Editing a minibinder against a Facklamia RNase H domain protein

The target is an RNase H type-1 domain-containing protein from Facklamia, possibly just one domain of it: MLTIYMDAAFDPKTGEAGLAYVIIDGQSRQYNKYYCSKLMDNHQAEFVCLRQVLRDLLLVKSSLNQVLAIKTDSKIVADSFDKGYVKSNNYQAYLSEILQLADQFDLIFVTWLPEKKNRQADGLAKQALHRQGLVEVLS

The starting design is an 88-residue minibinder with two helices: GLEEEYERLEREIWAYVNEEQYHLRRVAKHEARMRARGGGSPEDAVELALARIDLKEAAKLFAVVKKLAVKFKAVRKRLRAVRRRLAQ

Modelled complex:
């Protein structure tokens, strides 16, 4: 099993977002940080983060045959993934792409957790928003 | 019904996954203790060996988890389709 903690930090004044996730595989812990711009809100940033988690993991063949436990403090992301739909037209295209990516994996769970239990991913997302450390810019 | 089958399969998959994760954490704990103590005691080595045996036994159930995952994905797909129709 891979456990993935993800989070996004969104600046509503600039439309910029920092995205981050932490992968835990037994004793090993890895993380990635991303920066993107021209987003509309914090919910969109969380959907983009989940999409990036799945895009990256598709490049890791060993992840396809594992149980992926993705943890998020975004209820809309967790609920919409579980149900397979989202009411807002603003997020439907993101969710559709996320579901298509997810179908390539044996098994994915996206579950909600409180923000206080997501502190490492939250901190990394804030670093990414400010381009602190190694941060990949998404176009 | 379909929701009950979904929840049952989810619980069953998580039971196997949680047992494996428990033994993974035991192995990590004992390995860290031995590193901190510069190799550890004979008792530390026994505890690490027992944790590794338990992990190996739990990991043998991977084929069962894969079979459950196939069923679960099929049920999830059907349940999502029902939910979309009801939301329209």
């Amino acid at each position: 099993m891979l456990t993935i903690y993800m989070d996004a930090a969104f600046d509503p004044k600039t439309g910029e977002a920092g995205l981050a996730y932490v992968i835990i595989d037994g004793q090993s812990r890895q993380y990635n940080k991303y920066y993107c711009s021209k987003l509309m809100d914090n919910h969109q940033a969380e959907f983009v983060c989940l999409r990036q988690v799945l895009r990256d993991l598709l490049l890791v063949k060993s992840s396809l045959n594992q149980v992926l436990a993705i943890k998020t403090d975004s209820k809309i992301v967790a609920d919409s993934f579980d149900k397979g739909y989202v009411k807002s037209n603003n997020y439907q295209a993101y969710l559709s792409e996320i579901l298509q990516l997810a179908d390539q994996f044996d098994l994915i769970f996206v579950t909600w957790l409180p923000e206080k239990k997501n502190r490492q991913a939250d901190g990394l997302a804030k670093q990414a928003l400010h381009r602190q450390g190694l941060v990949e810019v998404l176009s | 019904g379909l929701e009950e089958e979904y929840e049952r399969l989810e619980r069953e998959i998580w039971a196997y996954v949680n047992e494996e994760q428990y033994h993974l954490r035991r192995v990590a704990k004992h390995e860290a203790r031995m590193r901190a103590r510069g190799g550890g005691s004979p008792e530390d080595a026994v505890e690490l060996a027992l944790a590794r045996i338990d992990l190996k036994e739990a990991a043998k159930l991977f084929a069962v988890v894969k079979k459950l995952a196939v069923k679960f994905k099929a049920v999830r797909k059907r349940l999502r389709a029902v939910r979309r129709r009801l939301a329209q």

The site centres on target strand residues Leu107 and Phe109, which are covered by binder Ile13 and Phe72. Nearby, binder Trp14 lies against target Met1, Ala69 and Phe109. Lysines and arginines on the binder's second helix reach backbone and acidic groups in two target stretches, Phe81 to Tyr85 and Asp103 to Ile108. Nothing here was measured: all structures and binding effects are computational predictions.

Each step edits the best binder so far, called the parent sequence, and is compared with it. Only edits from a step that improves on the parent are carried forward.

Step 1 is Ala28→Thr/Arg84→Ile. Ala28, on helix 1, rests against target Gln27, while Arg84, on helix 2, hydrogen-bonds to the backbone of target Gly84. The predicted effect is neutral. Thr28 keeps its contact, but Ile84 only grazes target Gly84, suggesting that this hydrogen bond near the helix end is dispensable.

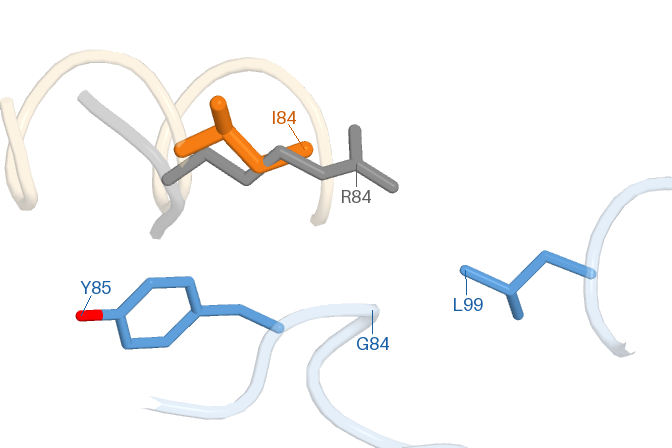
Arg84→Ile, with the old side chain in gray, the new one in orange, and target Gly84, Tyr85 and Leu99 in blue. Dashes in these pictures mark polar contacts in a single prediction; the text follows the consensus of the predictions, so the two can differ.

Step 2, Trp14→Phe/Gln21→Leu, changes two helix 1 residues that touch target Met1, with Trp14 also reaching target Ala69 and Phe109. The pair is expected to hurt greatly. The binder can no longer be placed reliably on the target. A smaller ring may fail to span the patch, though the loss of Gln21 could also matter.

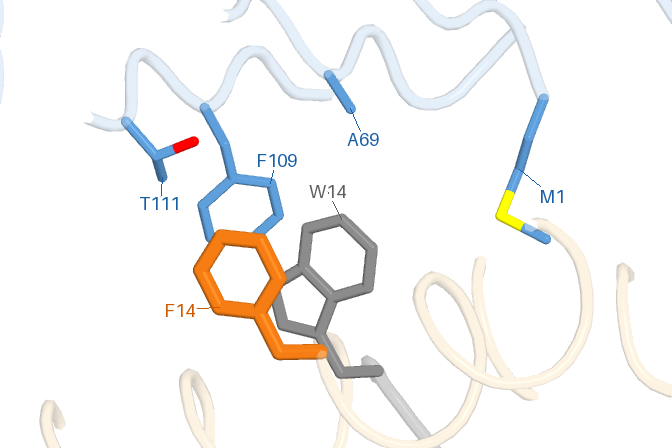
Trp14→Phe beside target Met1, Ala69, Phe109 and Thr111.

Step 3 makes Ile13→Trp/Phe62→Lys. Ile13 sits on target Leu107 and Phe109, whereas Phe62, on helix 2, just brushes target Asn65. The predicted effect is strongly negative, and no dependable binding arrangement emerges. Tryptophan may be too bulky for the centre of the interface, but its effect cannot be separated from that of the new lysine.

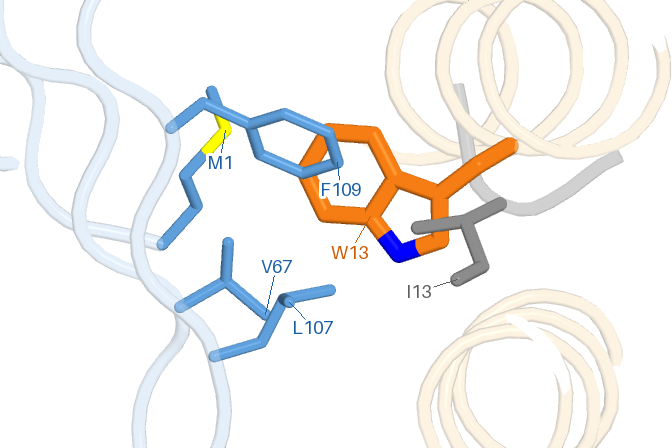
Ile13→Trp with target Met1, Val67, Leu107 and Phe109.

Step 4 is Lys73→Ile/Arg76→Trp/Arg84→Asn. These helix 2 residues all hydrogen-bond to the target's backbone: the first at Asp103 and Phe105, the second at Ile108 and the third at Gly84. The combination is expected to hurt. Asn84 finds the backbone of target Lys83, but Ile73 and Trp76 make only glancing contacts. The binder shifts, separating Ile13 from target Leu107 and Trp14 from target Phe109. The long polar side chains probably help hold the hydrophobic centre in register.

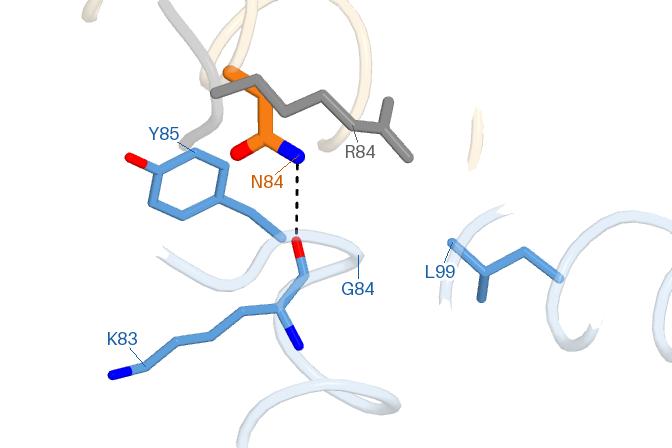
Arg84→Asn near target Lys83, Gly84, Tyr85 and Leu99.

Step 5 brings Tyr6→Glu/Glu10→Asp/Ser41→Ala. On helix 1, Tyr6 hydrogen-bonds to target Asp82 and Glu10 lies along target Phe109; Ser41 is in a loop off the interface. The predicted effect is negative. Glu6 has no lasting contact, and the shorter Asp10 scarcely reaches the target ring. Lost packing and repulsion between Glu6 and target Asp82 are both plausible causes.

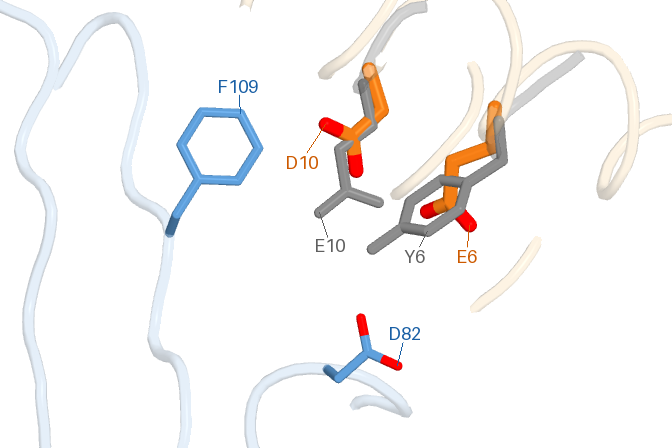
Glu10→Asp and Tyr6→Glu with target Asp82 and Phe109.

In step 6, Ile13→Lys/Glu31→Asn replaces the isoleucine covering target Leu107 and Phe109, along with a helix 1 glutamate that has no stable target partner. This is expected to hurt badly, and the binder's position becomes uncertain. Burying a charge against hydrophobic side chains is usually costly, which offers a likely explanation, although the lysine is not tested alone.

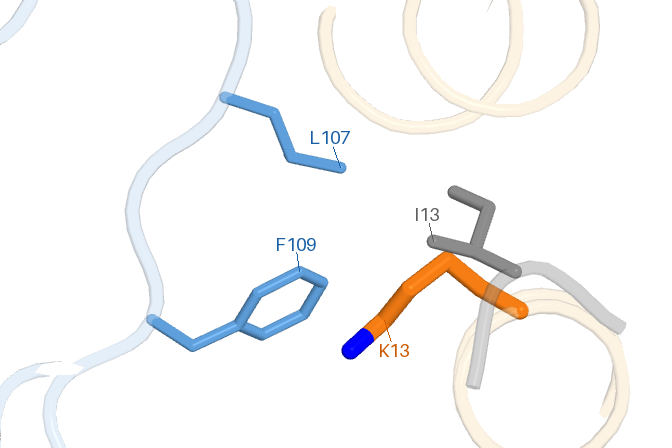
Ile13→Lys opposite target Leu107 and Phe109.

Step 7 is Ile13→Phe/Arg84→Ile, altering the contact with target Leu107 and Phe109 and the hydrogen bond to target Gly84. The predicted effect is negative. Yet Phe13 keeps both partners and adds target Val67, while Ile84 meets target Tyr85, so the contacts alone do not explain it. Since Ile84 was tolerated in step 1, one possibility is that a rigid ring fits position 13 less well than isoleucine.

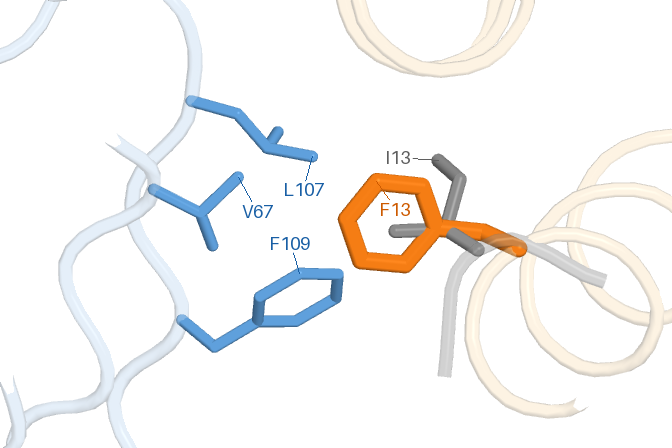
Ile13→Phe among target Val67, Leu107 and Phe109.

Step 8 makes a single edit, Phe62→Met, to the ring that skims target Asn65. It is expected to help, and this variant becomes the parent sequence. Met62 has no persistent target contact, so no new interaction accounts for the gain. A slimmer, flexible side chain may simply be easier to accommodate at the rim.

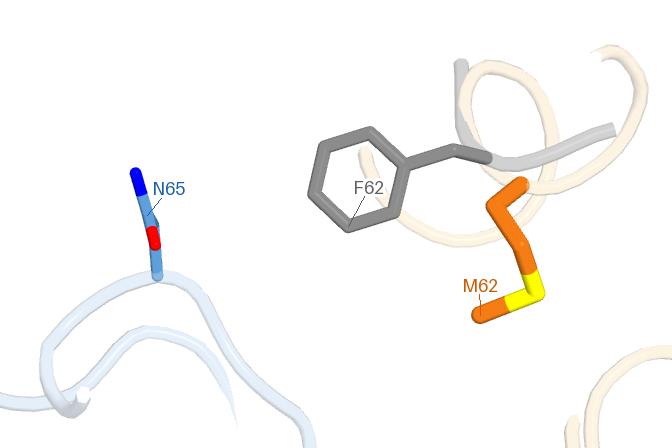
Phe62→Met near target Asn65.

Step 9, Lys66→Met/Arg83→Val, replaces two charged residues on helix 2. Lys66 forms a salt bridge with target Asp106; Arg83 forms one with target Asp82 and also touches target Lys83. The predicted effect is positive, and both edits join the parent sequence. Met66 lies against target Asp106 and Val83 against target Tyr85. Binder Tyr6 adds packing with target Asp82, while binder Lys73 loses its bond to target Asp103. Exposed salt bridges often contribute little because water competes for the charges, so nonpolar packing may be worth more here. Either edit, or both, could be responsible.

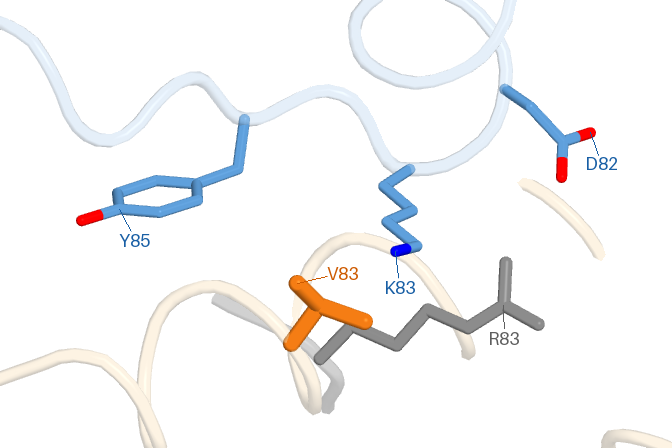
Arg83→Val with target Asp82, Lys83 and Tyr85.

Step 10 is Lys67→Glu/Val83→Gln. Lys67, on helix 2, has no regular target contact, and Val83 rests on target Tyr85. The pair is expected to hurt. Gln83 touches target Lys83 instead, and binder Tyr6 loses its packing with target Asp82. Giving up the tyrosine contact may be the cost, though the charge reversal could contribute.

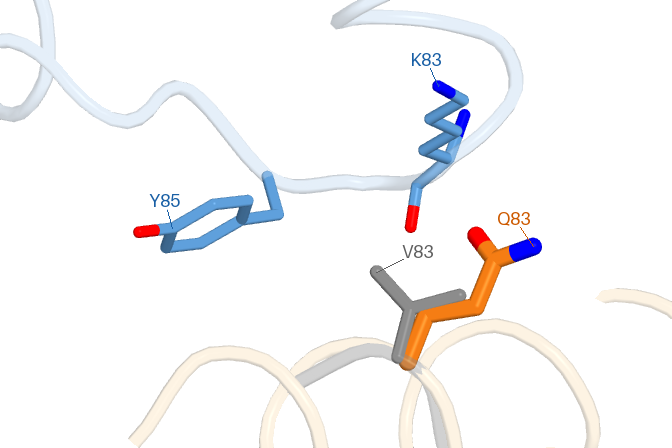
Val83→Gln beside target Lys83 and Tyr85.

Step 11 combines Gln21→Phe/Phe72→Asp/Ala87→Thr. Gln21 touches target Met1; on helix 2, Phe72 covers target Leu107 and Phe109, and Ala87 meets target Tyr85. The predicted effect is sharply negative, leaving no trustworthy model of the complex. A carboxylate in the hydrophobic centre is the chemical suspect, but the three edits cannot be disentangled.

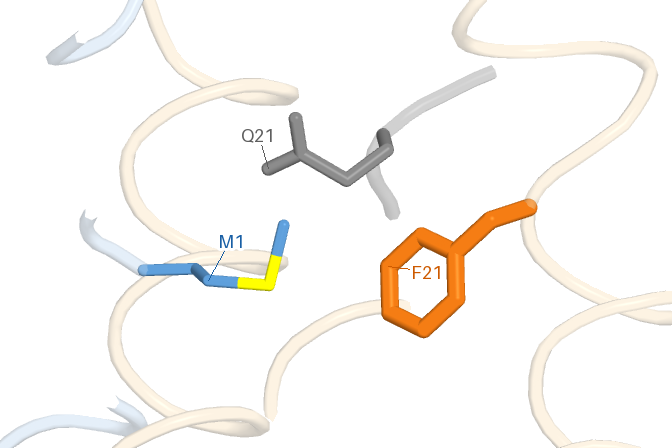
Gln21→Phe near target Met1, with the variant laid onto the earlier design's pose.

Step 12 is Val17→Thr/Met62→Arg/Ala69→Val. Val17, on helix 1, contacts target Met1, Met62 lightly touches target Val67 in this parent, and binder Ala69, on helix 2, sits against target Leu107. These edits are expected to hurt severely. Thr17 and Val69 keep their partners, while Arg62 has none. Along helix 2, Met66 leaves target Asp106, and Lys73 and Arg80 lose backbone bonds to target Phe105 and Asp82, respectively. Extra bulk at position 69 might wedge the helix away, though the two more polar substitutions may also play a part.

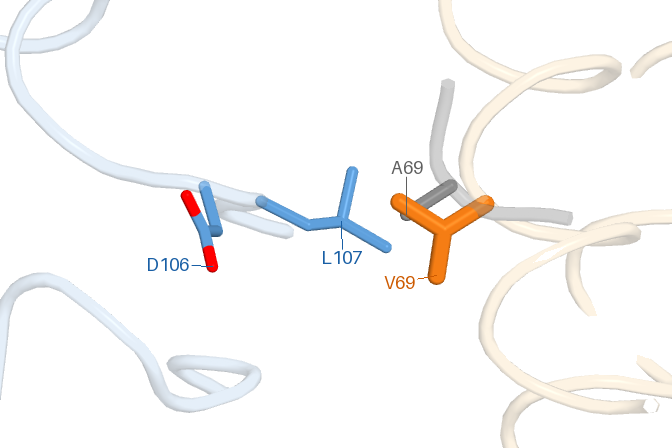
Binder Ala69→Val with target Asp106 and Leu107.

Step 13, Lys56→Ala, shortens a helix 2 residue that does not engage the target. No appreciable change is predicted, so the parent sequence stays. Ala56 is also off the interface, which probably explains the tolerance. Binder Val17 picks up target Val67 without evident benefit.

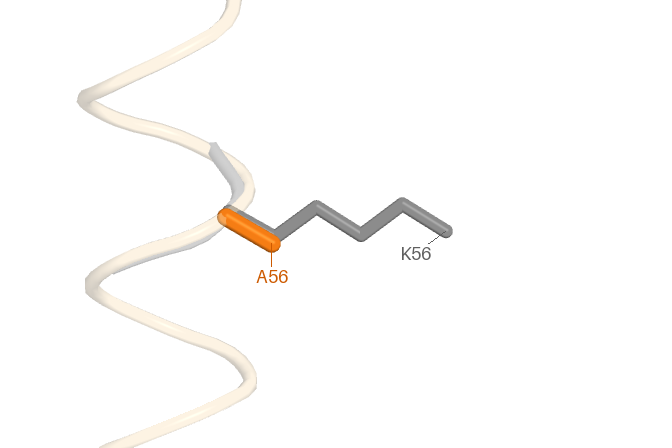
Lys56→Ala, with no target residue close enough to draw.

Step 14 makes Glu31→Asn/Ala69→Met/Phe72→Met. Here Glu31 grazes target Gln27, binder Ala69 touches target Leu107, and Phe72 spans target Leu107 and Phe109. The predicted effect is negative. The binder moves: both methionines meet target Phe109, Met69 also reaches target Val67, and Asn31 is left free. Ile13 loses both its partners. New polar links from Glu3 to target Lys83 and from Glu10 to target Thr111 apparently cannot make up for the disturbed central packing.

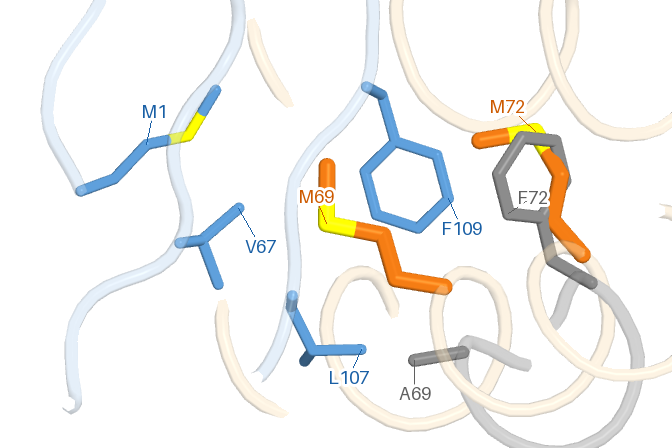
Ala69→Met and Phe72→Met with target Met1, Val67, Leu107 and Phe109, the old binder laid onto the new pose.

Step 15 is His30→Arg, at a helix 1 position without a settled target contact. The predicted effect is neutral. Arg30 finds no partner either, consistent with a position that matters little to recognition. Binder Tyr6 loses its packing with target Asp82 at no apparent cost.

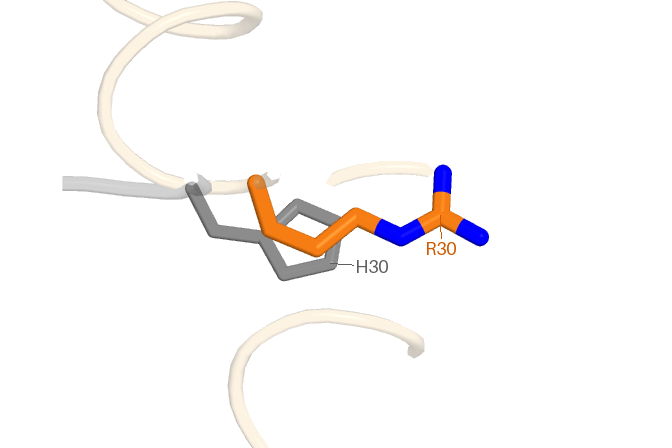
His30→Arg, with no target residue within drawing range.

In step 16, Asn18→Asp/Met62→Gln changes a noncontacting helix 1 residue and the methionine that brushes target Val67. This is expected to hurt. Asp18 remains unpaired, Gln62 skims target Asn65 and Gln66, and binder Val17 gains target Val67. Position 62 may prefer a side chain that is both flexible and nonpolar, but the added negative charge is another candidate cause.

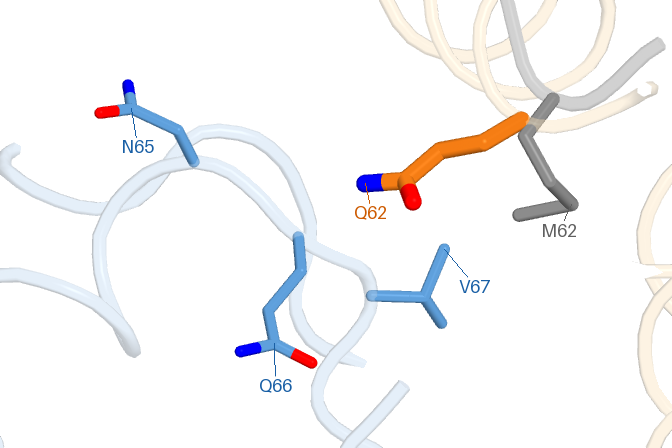
Met62→Gln near target Asn65, Gln66 and Val67.

Step 17, His30→Ala/Leu86→Arg, edits one residue on each helix, neither in sustained contact with the target. It is expected to make little difference, and the edits are not kept. The replacements also stay clear of the target, which is probably why they are tolerated.

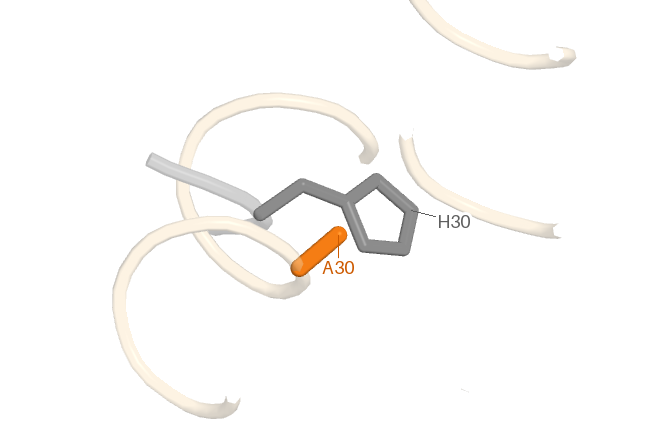
His30→Ala, with no target residue near enough to show.

Step 18 is Tyr6→Lys/Val17→Ile. Tyr6 hydrogen-bonds to and rests against target Asp82, and Val17 touches target Met1. The predicted effect is neutral, leaving the parent sequence unchanged. Lys6 forms a salt bridge with the same aspartate, while Ile17 reaches target Met1 and Val67. Each replacement seems to fill much the same role as the original.

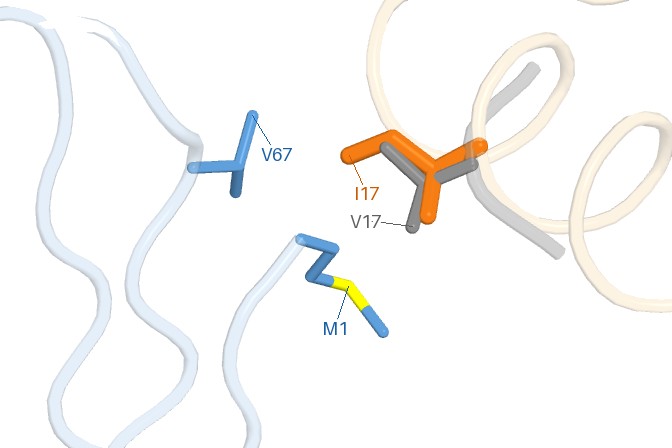
Val17→Ile beside target Met1 and Val67.

Step 19 makes Lys29→Ala/Ile53→Lys/Leu55→Ile, one edit on helix 1 and two on helix 2, all at residues lacking stable target contacts. The set is expected to help and is carried forward. The new residues do not engage the target either, but Met62 now settles against target Val67 and Met66 gains target Gln66. A subtle adjustment of the helices could explain this, although no single edit can be credited.

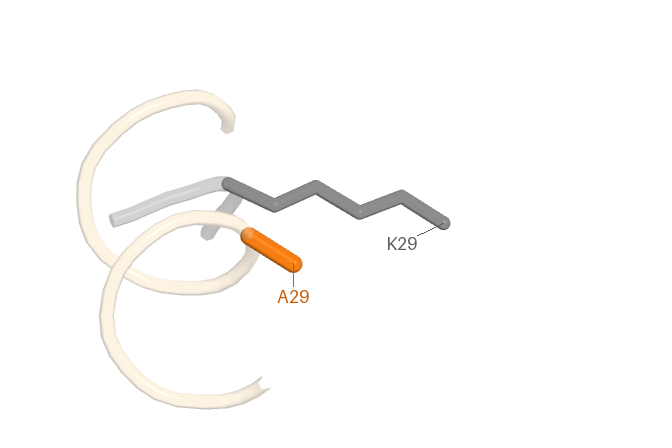
Lys29→Ala, with the old binder laid onto the new pose and no target residue close enough to draw.

The best design overall comes from step 19 and carries Lys29→Ala/Ile53→Lys/Leu55→Ile/Phe62→Met/Lys66→Met/Arg83→Val. It is predicted to be far better than the starting design, and its interface is modelled with confidence.

Its sequence is: GLEEEYERLEREIWAYVNEEQYHLRRVAAHEARMRARGGGSPEDAVELALARKDIKEAAKLMAVVMKLAVKFKAVRKRLRAVVRRLAQ

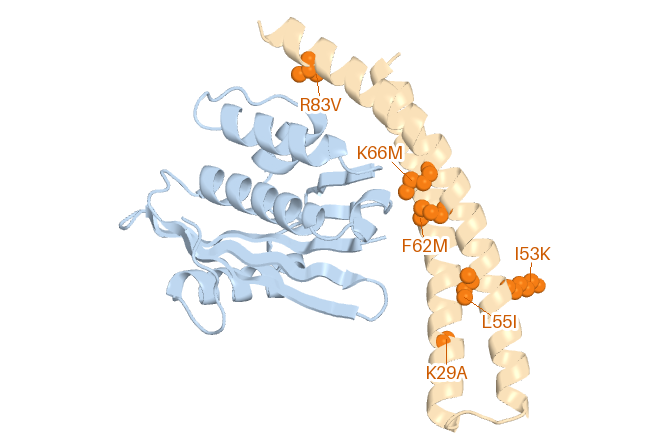
The whole final complex, with the target in pale blue, the binder in pale orange and side chains that differ from the start as orange spheres.

Against this target, the predictions favor a closely fitted hydrophobic centre. Binder Ile13 and Phe72 cover target Leu107 and Phe109, flanked by Glu10 and a small Ala69, while Trp14, Val17 and Gln21 gather around target Met1. Every variant that altered binder position 13, 14, 69 or 72 fared worse, though always with other edits present. Charge or extra bulk in this centre looks risky, as does shrinking Trp14.

Around the centre, the predictions favor long hydrogen-bond donors at binder positions 73, 76 and 80 to reach the target's backbone, and tyrosine or lysine rather than an acid at position 6, facing target Asp82. Binder Arg84 appears more replaceable. At the rim, they favor modest nonpolar side chains: methionines at 62 and 66 beside target Gln66, Val67 and Asp106, and valine at 83 against target Tyr85. They argue against polar replacements at 62 and 83, and against gaining peripheral contacts at the expense of the central fit.